# Mutating a nanobody against a DUF4102 domain

The target is a DUF4102 domain-containing protein from a Gammaproteobacteria bacterium.

Target sequence: MPRLKLRQDIVRTVPYRGPGGKAQCVYWDESLESFGLRVHPSGRRVYVCAYRINRRKRLATLGRADALTLDQARKKAMTYLAKAANQEDPQNKVDAHRELEGDRRTL

Starting nanobody, numbered sequentially: DVQLQESGGGLVQAGGSLRLSCAASGSSLDDYSVGWWRQAPGKEREFVARIEPGLGPDLADSVKGRFTISIDSAENTLALQMNRLKPEDTAVYYCFAEDYDDYWGQGTQVTVSS

Predicted complex (target, then binder):
Amino acid sequence: MPRLKLRQDIVRTVPYRGPGGKAQCVYWDESLESFGLRVHPSGRRVYVCAYRINRRKRLATLGRADALTLDQARKKAMTYLAKAANQEDPQNKVDAHRELEGDRRTL
Amino acid sequence: DVQLQESGGGLVQAGGSLRLSCAASGSSLDDYSVGWWRQAPGKEREFVARIEPGLGPDLADSVKGRFTISIDSAENTLALQMNRLKPEDTAVYYCFAEDYDDYWGQGTQVTVSS
């Protein structure tokens, strides 16, 4: 799995290198572990974050690379990783709602 | 883990339509990047369409305007509506779900006759 020091100029240019099968093409960031850029065969590029919750490895889509800056995506990844460390699934809408109404951490 | 089962394949004349369905069990499709790949004889698998959580559909250029992808969350099924079919759409169509690990269906044959 390739690892790169992701930069804004590289994000736009790194190729899709998956075979015709289902090998995901993710370029993992050297600066933030578990954060990466997924390049789709269509050319669409999305930022992703890998985390573990309930003994299951997950890969969250953070947003499109044409809608988030690299810096915004890293910050979002850090939020996801912090929630996962607290045993909250960052993709669970109930957990996100609880953050807005009151922090589950205070219990 | 998710288990995937395709249905709806068959033989159709060029210009016709076909709707593929992919039933999921074990986990909600809403948790995955889901979609379709296809493989014609002697060729590598080719991306067709995908839906990612929180993003709009992503379709291959060769099928844009002809194919539509959708999820029915209540039934936990993924669908591919294929319109204006061409002989070059002939392939085995595979449903997929991506998370950290990849999950695949068994495939369903679509044959488009001239």
């Amino acid at each position: 799995m390739p690892r790169l020091k992701l930069r804004q100029d590289i994000v736009r240019t790194v190729p899709y290198r998956g075979p015709g099968g289902k090998a995901q093409c993710v370029y993992w960031d050297e600066s933030l572990e578990s954060f990466g850029l997924r390049v789709h065969p269509s050319g669409r590029r999305v930022y992703v974050c890998a985390y573990r919750i309930n003994r299951r490895k997950r890969l969250a889509t953070l947003g499109r690379a044409d809608a988030l800056t690299l810096d915004q995506a890293r910050k979002k990844a850090m939020t996801y990783l912090a929630k996962a460390a607290n045993q909250e699934d960052p993709q669970n809408k109930v957990d996100a709602h609880r953050e807005l109404e009151g922090d589950r951490r205070t219990l | 883990d998710v288990q995937l089962q395709e249905s709806g394949g068959g033989l159709v004349q060029a210009g016709g339509s076909l709707r593929l369905s992919c039933a999921a069990s074990g986990s909600s499709l809403d948790d995955y990047s889901v979609g379709w790949w296809r493989q014609a004889p002697g060729k590598e698998r080719e991306f067709v369409a995908r839906i990612e959580p929180g993003l709009g559909p992503d379709l291959a250029d060769s099928v844009k305007g002809r194919f539509t992808i959708s999820i029915d969350s209540a039934e936990n099924t993924l669908a591919l509506q294929m319109n204006r079919l061409k002989p070059e759409d002939t392939a085995v169509y595979y449903c997929f779900a991506e998370d950290y690990d990849d999950y695949w269906g068994q495939g369903t044959q679509v044959t488009v006759s001239s």

Every structure and binding outcome here is a computed prediction rather than a measurement.

## CDR1 and CDR3

The first variant combines F96Y and D99G in the nanobody's CDR3. F96 has no steady contact, while D99 forms salt bridges with target R56 and R58 and hydrogen bonds with Q24 and L59. Does the pair improve predicted binding? No, it makes it worse. Y96 reaches target A23, but G99 keeps only the backbone bond to Q24. Losing an acid beside two arginines is the likely cost.

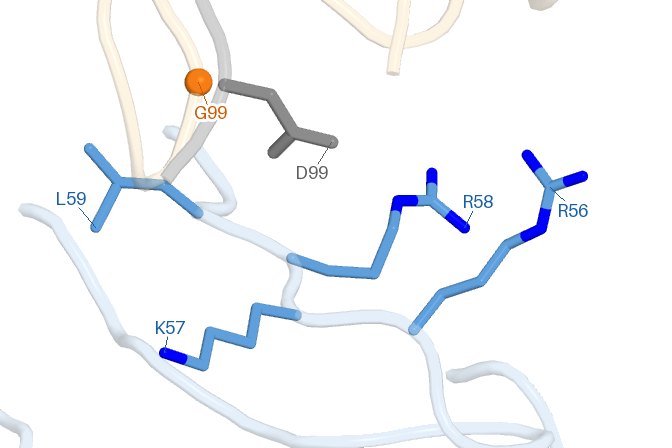
D99G beside target R56, K57, R58 and L59, with the old side chain gray, the new one orange and target residues blue. Dashes in these pictures mark polar contacts in a single prediction; the text counts only contacts that most of the models share.

D31S changes a CDR1 residue whose backbone hydrogen-bonds to target R58. Is it neutral for predicted binding? No, it's beneficial, and this variant becomes the current lead. S31 hydrogen-bonds to R58 and rests against target V94, while nanobody D1 gains a salt bridge with target R56. A small hydroxyl may fit here better than a carboxylate, even beside an arginine.

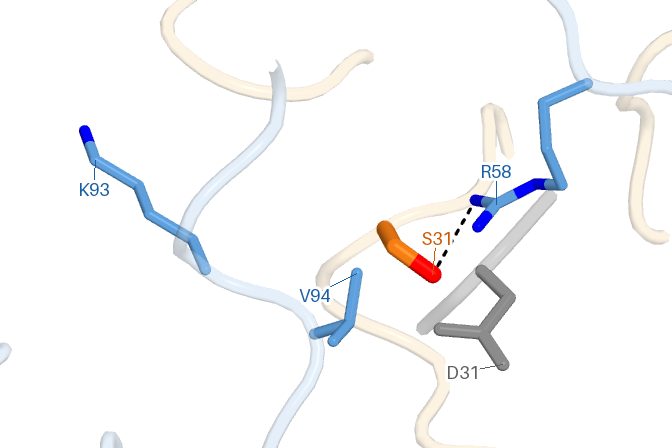
D31S with target R58, K93 and V94.

## CDR2 and CDR3 along the target's strands

D58E lengthens a CDR2 acid that touches target S42 and R44, and Y100E replaces a ring lying against target A50, K57 and R58. Do they help or harm? They harm predicted binding badly, leaving no reliable docking arrangement. Exchanging a broad ring for a charge is the more drastic step, though the pair cannot be separated here.

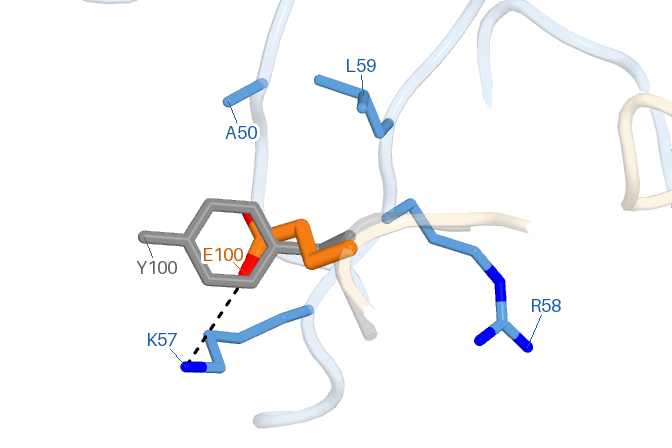
Y100E with target A50, K57, R58 and L59.

Next come E52D and D102E. Nanobody E52 pairs with target R38 and contacts H40, V46 and T61, while D102 hydrogen-bonds to target Q24. Does swapping the acids' lengths improve predicted binding? Yes, and both are carried forward. D52 keeps only the R38 salt bridge, but E102 reaches the backbone of target A23 and Q24. That added reach may explain the gain, although either mutation could contribute.

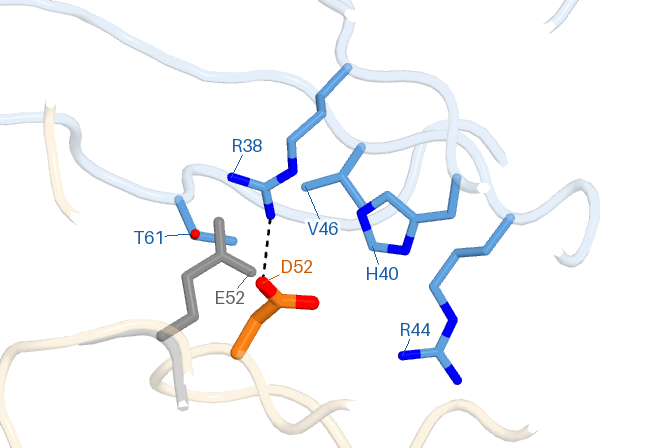
E52D with target R38, H40, R44, V46 and T61.

D52F removes the acid paired with target R38, and D58E alters the one now bonded to target H40 and S42. Is the combination neutral? No, it's predicted to be highly detrimental, and the nanobody finds no convincing placement. Phenylalanine adds bulk and cannot form a salt bridge, which makes it the likelier cause.

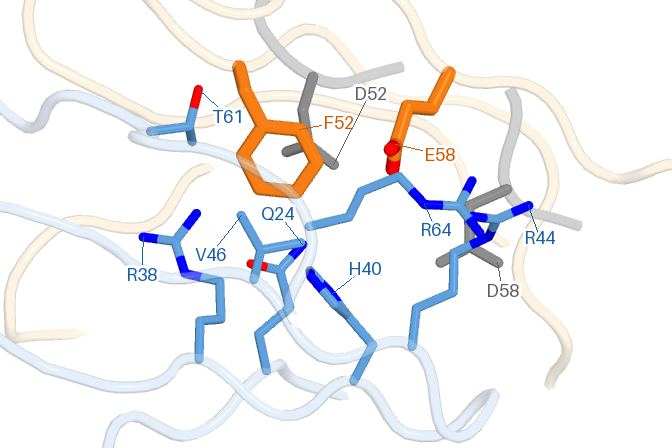
D52F and D58E near target R38, H40, R44 and T61.

Another variant carries D30S, S33I and Y100I. Nanobody D30 has no regular partner, S33 grazes target R38 and T61, and Y100 covers target A50, K57 and R58. Is this a help or a harm? A large harm in the prediction, with no dependable complex. Isoleucine is hydrophobic but lacks a ring's flat face, and it could also crowd position 33.

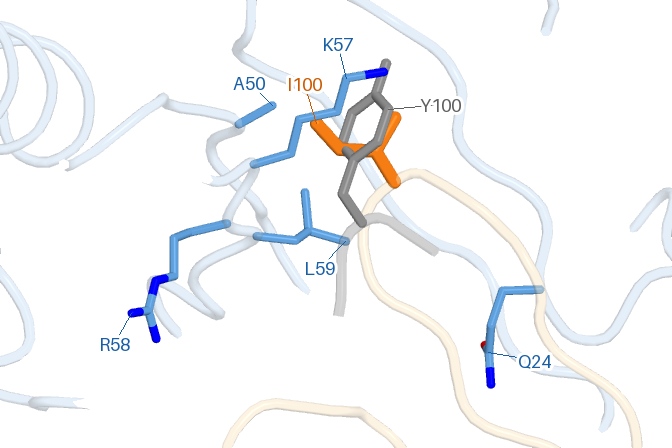
Y100I with target Q24, A50, K57, R58 and L59.

D52E restores the longer acid opposite target R38, while E102Q removes the charge from the residue bonded to the target's A23 and Q24 backbone. Does this improve predicted binding? No, it makes it far worse. E52 regains its bonds to target H40 and T61, but Q102 only brushes its former partners. Since earlier leads tolerate E52, suspicion falls on glutamine, a weaker acceptor for backbone NH groups than a carboxylate.

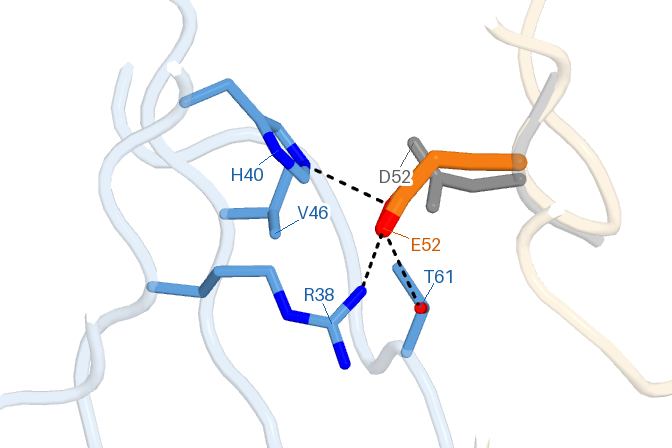
D52E with target R38, H40, V46 and T61.

Now G56D joins D58E. The backbone of nanobody G56 bonds to target R44, and D58 contacts target H40, S42 and R44. Is the pair neutral for modelled binding? No, it's beneficial, giving a new lead. D56 keeps the backbone bond, and E58 adds a salt bridge with R44 and closer packing against H40 and S42. Extra negative charge plausibly suits this basic patch. E58 is evidently tolerable, which points to its partner mutations in the earlier losses.

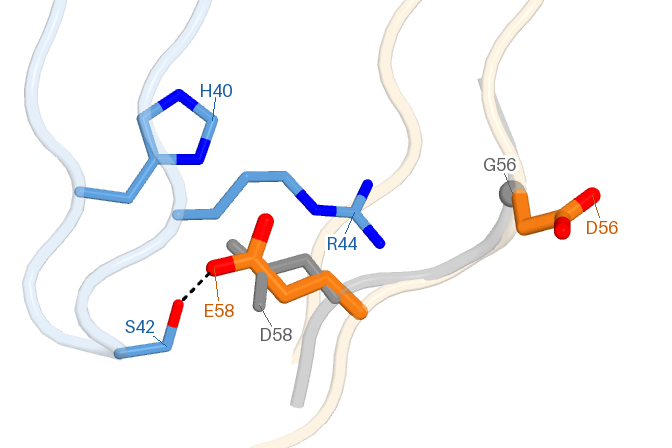
D58E and G56D with target H40, S42 and R44.

Y32A removes a CDR1 hydrogen bond to target R56, and E58Y replaces the acid engaging target H40, S42 and R44. Do they help or harm predicted binding? They harm it greatly, and no trustworthy pose emerges. Tyrosine may be too bulky at 58 and offers R44 no opposite charge, though A32 could share the blame.

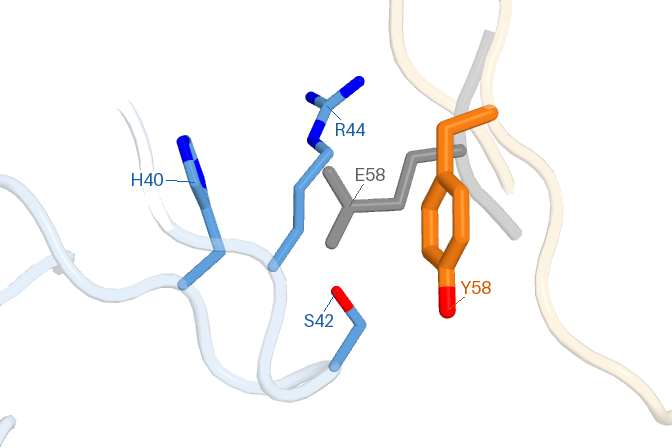
E58Y with target H40, S42 and R44.

D52T and Y100Q put neutral polar side chains in place of the acid facing target R38 and the ring now touching target W28, A50 and K57. Is predicted binding improved? No, it is much worse, without a credible bound arrangement. Giving up either the salt bridge or the aromatic packing might be enough to explain it.

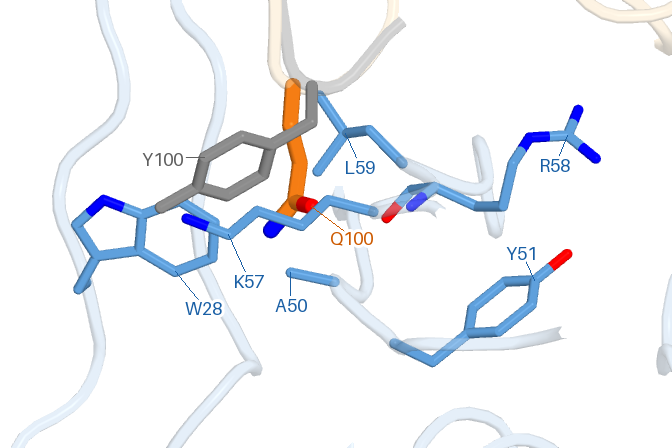
Y100Q, overlaid on the lead's pose, near target W28, A50, K57 and R58.

## The CDR3 loop and its CDR2 neighbors

D99L, on its own, replaces the acid that pairs with target R58 and hydrogen-bonds to Q24 and L59. Is it a neutral change? No, it's detrimental in the model. L99 still lies against R58 and makes a backbone bond with L59, but the salt bridge and the Q24 bond disappear. Together with the glycine variant, this suggests that position 99 needs its charge as well as its bulk.

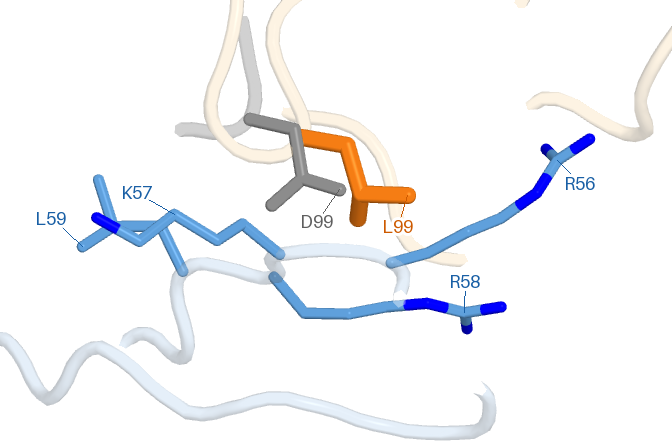
D99L with target R56, K57, R58 and L59.

Y100F takes the hydroxyl off the ring that meets target W28, A50 and K57. Does it help or harm predicted binding? Neither, really, so the current lead keeps tyrosine. F100 touches the same residues, although nanobody E98 loses its salt bridge with target R38. The ring appears to do the work, with little help from the hydroxyl.

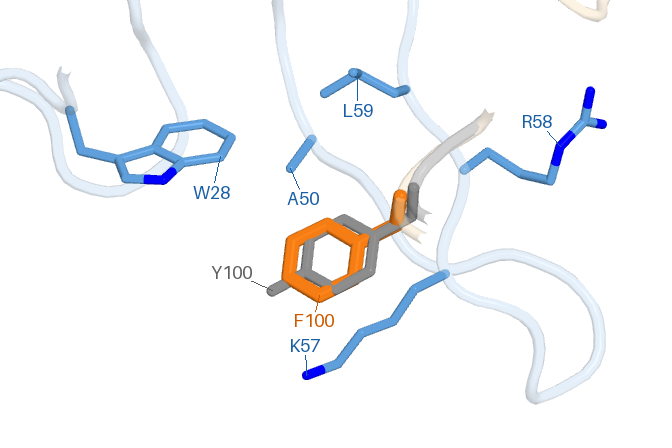
Y100F with target W28, A50, K57, R58 and L59.

R50L replaces a nanobody arginine that leans on target H40 close to the like-charged R38, and Y100D replaces the ring on target W28, A50 and K57. Does the pair improve predicted binding? No, it makes it far worse, and the pose shifts. L50 touches target Q24 and H40, and D100 forms a salt bridge with K57, but it leaves W28 and A50. Better charge matching apparently does not make up for the lost packing, though L50 may also unsettle the fit.

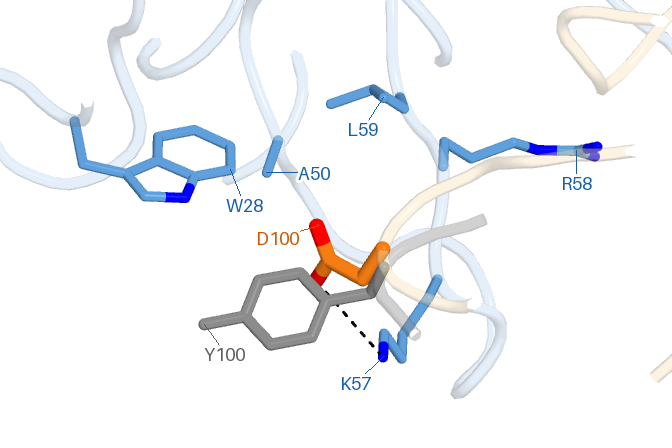
Y100D with target W28, A50, K57, R58 and L59.

E58T, Y100T and E102I arrive together. They replace the acid at target R44, the ring at target A50 and the acid along target K22 to Q24. Is the set neutral? No, it's severely detrimental to predicted binding, and no reliable pose remains. None of these branched side chains reproduces the charge or flat surface it replaces, so any could be responsible.

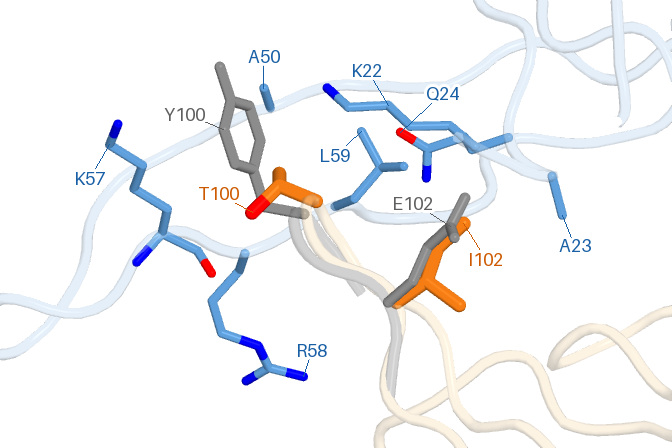
Y100T and E102I, overlaid on the lead's pose, near target K22, A23, Q24, A50 and K57.

Next are R50P, D56L and D99L, at nanobody residues that contact target H40, R44 and R58, respectively. Do they help or harm? The prediction shows major harm, with the docking left uncertain. D99L is already costly alone. Proline may also distort the strand leading into CDR2, while L56 removes another acid from a basic neighborhood.

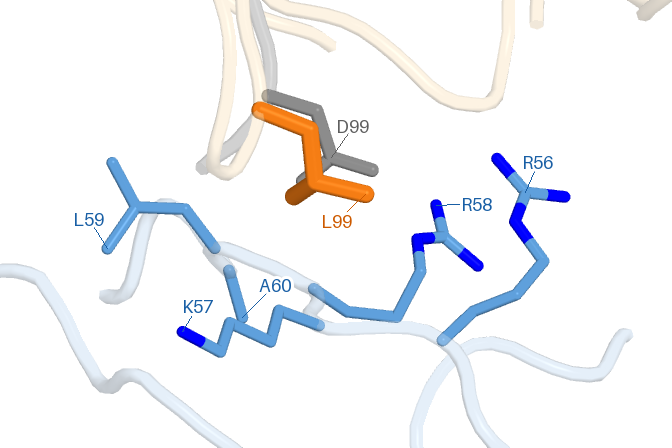
D99L, overlaid on the lead's pose, near target R56, K57, R58 and L59.

D56G and E102D restore two starting residues. Nanobody D56 bonds through its backbone to target R44, and E102 runs along target K22, A23 and Q24. Does going back improve predicted binding? No, it makes it worse. G56 keeps the backbone bond, but D102 retains only a hydrogen bond to Q24. Aspartate seems too short to reach that loop's backbone, and the lost charge at 56 may add to the cost.

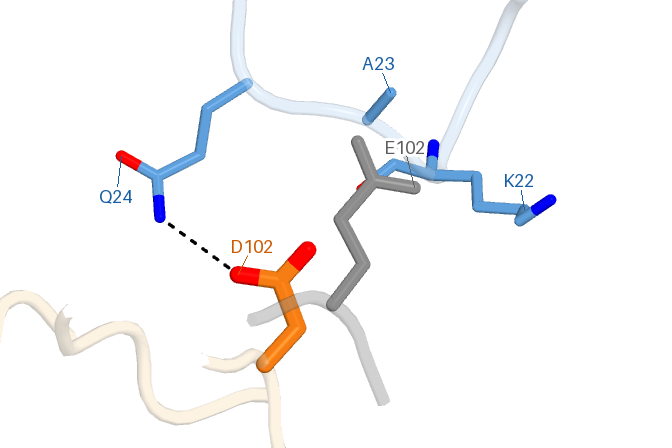
E102D with target K22, A23 and Q24.

## CDR1 and the rim of the interface

S27A, Y32T and E58D come as a set. Nanobody S27 has no lasting contact, Y32 bonds to target R56, and E58 engages target H40, S42 and R44. Is this neutral for predicted binding? No, it's beneficial, and all three enter the current lead. A27 grazes R56, and T32 hydrogen-bonds to target R58. D58 keeps its bonds to H40 and S42, while nanobody D56 takes over the R44 salt bridge. A smaller residue at 32 may let CDR1 settle against R58, but no mutation can be credited alone.

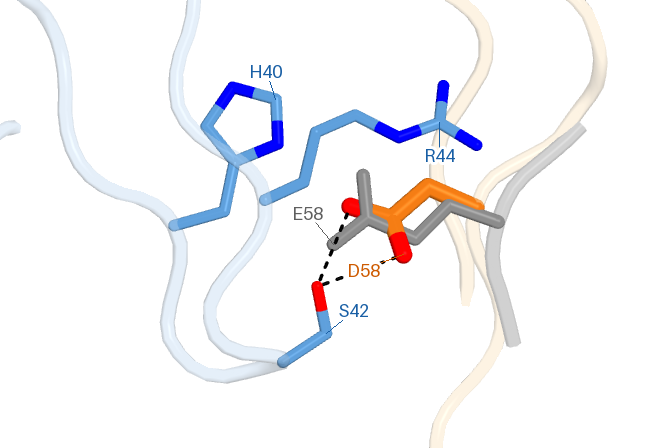
E58D with target H40, S42 and R44.

G26F adds a ring where the nanobody's backbone bonds to target R56, and L59P changes a residue that just skims target S42. Do they help or harm predicted binding? Neither, really, and they are not kept. F26 preserves the backbone bond and P59 stays marginal, so these side chains probably contribute little.

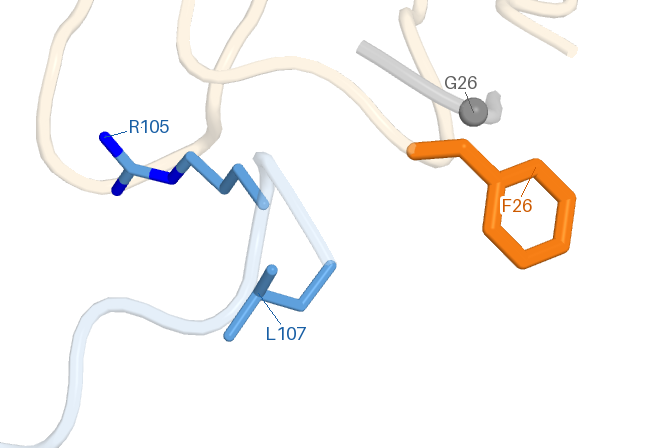
G26F with target R105 and L107.

F96L shrinks the nanobody side chain resting on target A23. Does it improve predicted binding? No, it's roughly neutral, and phenylalanine stays. L96 makes only slight contact with A23, and nanobody E98 loses its bonds to target Q24 and R38. The contacts do not explain why those losses cost so little.

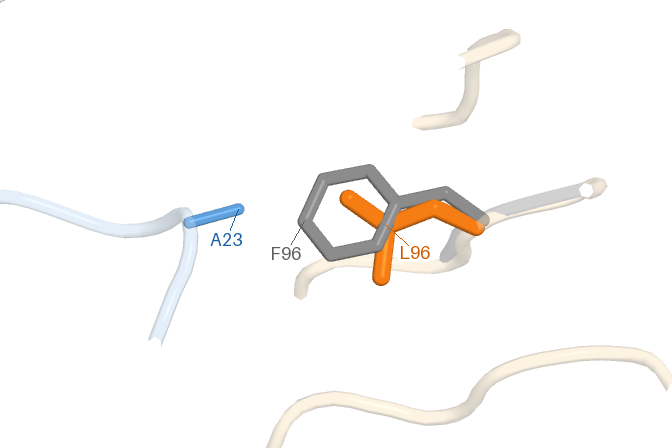
F96L with target A23.

## What this target wants from a binder

The best design overall carries S27A, D31S, Y32T, E52D, G56D and D102E. It is predicted to bind far better than the starting nanobody, with a confidently modelled interface.

Its sequence: DVQLQESGGGLVQAGGSLRLSCAASGASLDSTSVGWWRQAPGKEREFVARIDPGLDPDLADSVKGRFTISIDSAENTLALQMNRLKPEDTAVYYCFAEDYDEYWGQGTQVTVSS

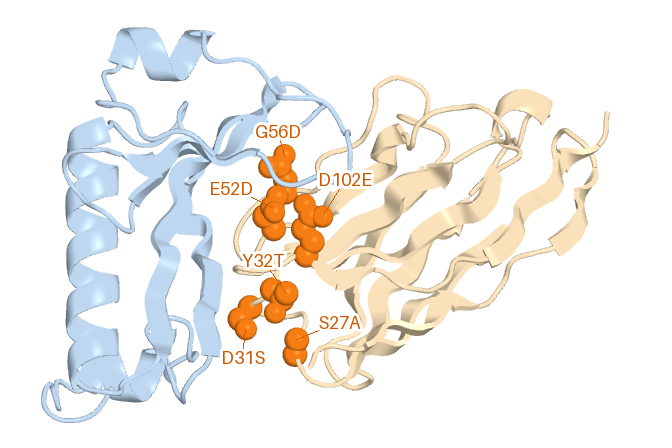
The whole final complex, with the target pale blue, the nanobody pale orange and side chains that differ from the start as orange spheres.

The predictions favor well-placed acids against this arginine-rich surface. In CDR2, that means D52 facing target R38, D56 between target R44 and R64, and aspartate or glutamate at 58 for target H40 and S42. In CDR3, they favor D99 against target R58 and the longer E102 for the backbone of target A23 and Q24.

Charge alone is not enough. Nanobody position 100 appears to need an aromatic ring, tyrosine or phenylalanine, against target A50 and K57. In CDR1, the small hydroxyl residues S31 and T32 suit target R58. Nanobody positions 26, 59 and 96 tolerate some change.

The predictions argue against neutral replacements for the acids at 52, 58, 99 and 102, and against giving up the ring at 100, even for a new salt bridge. Of these warnings, only the one at 99 is shown by a mutation made alone, and the rest are inferred from combinations.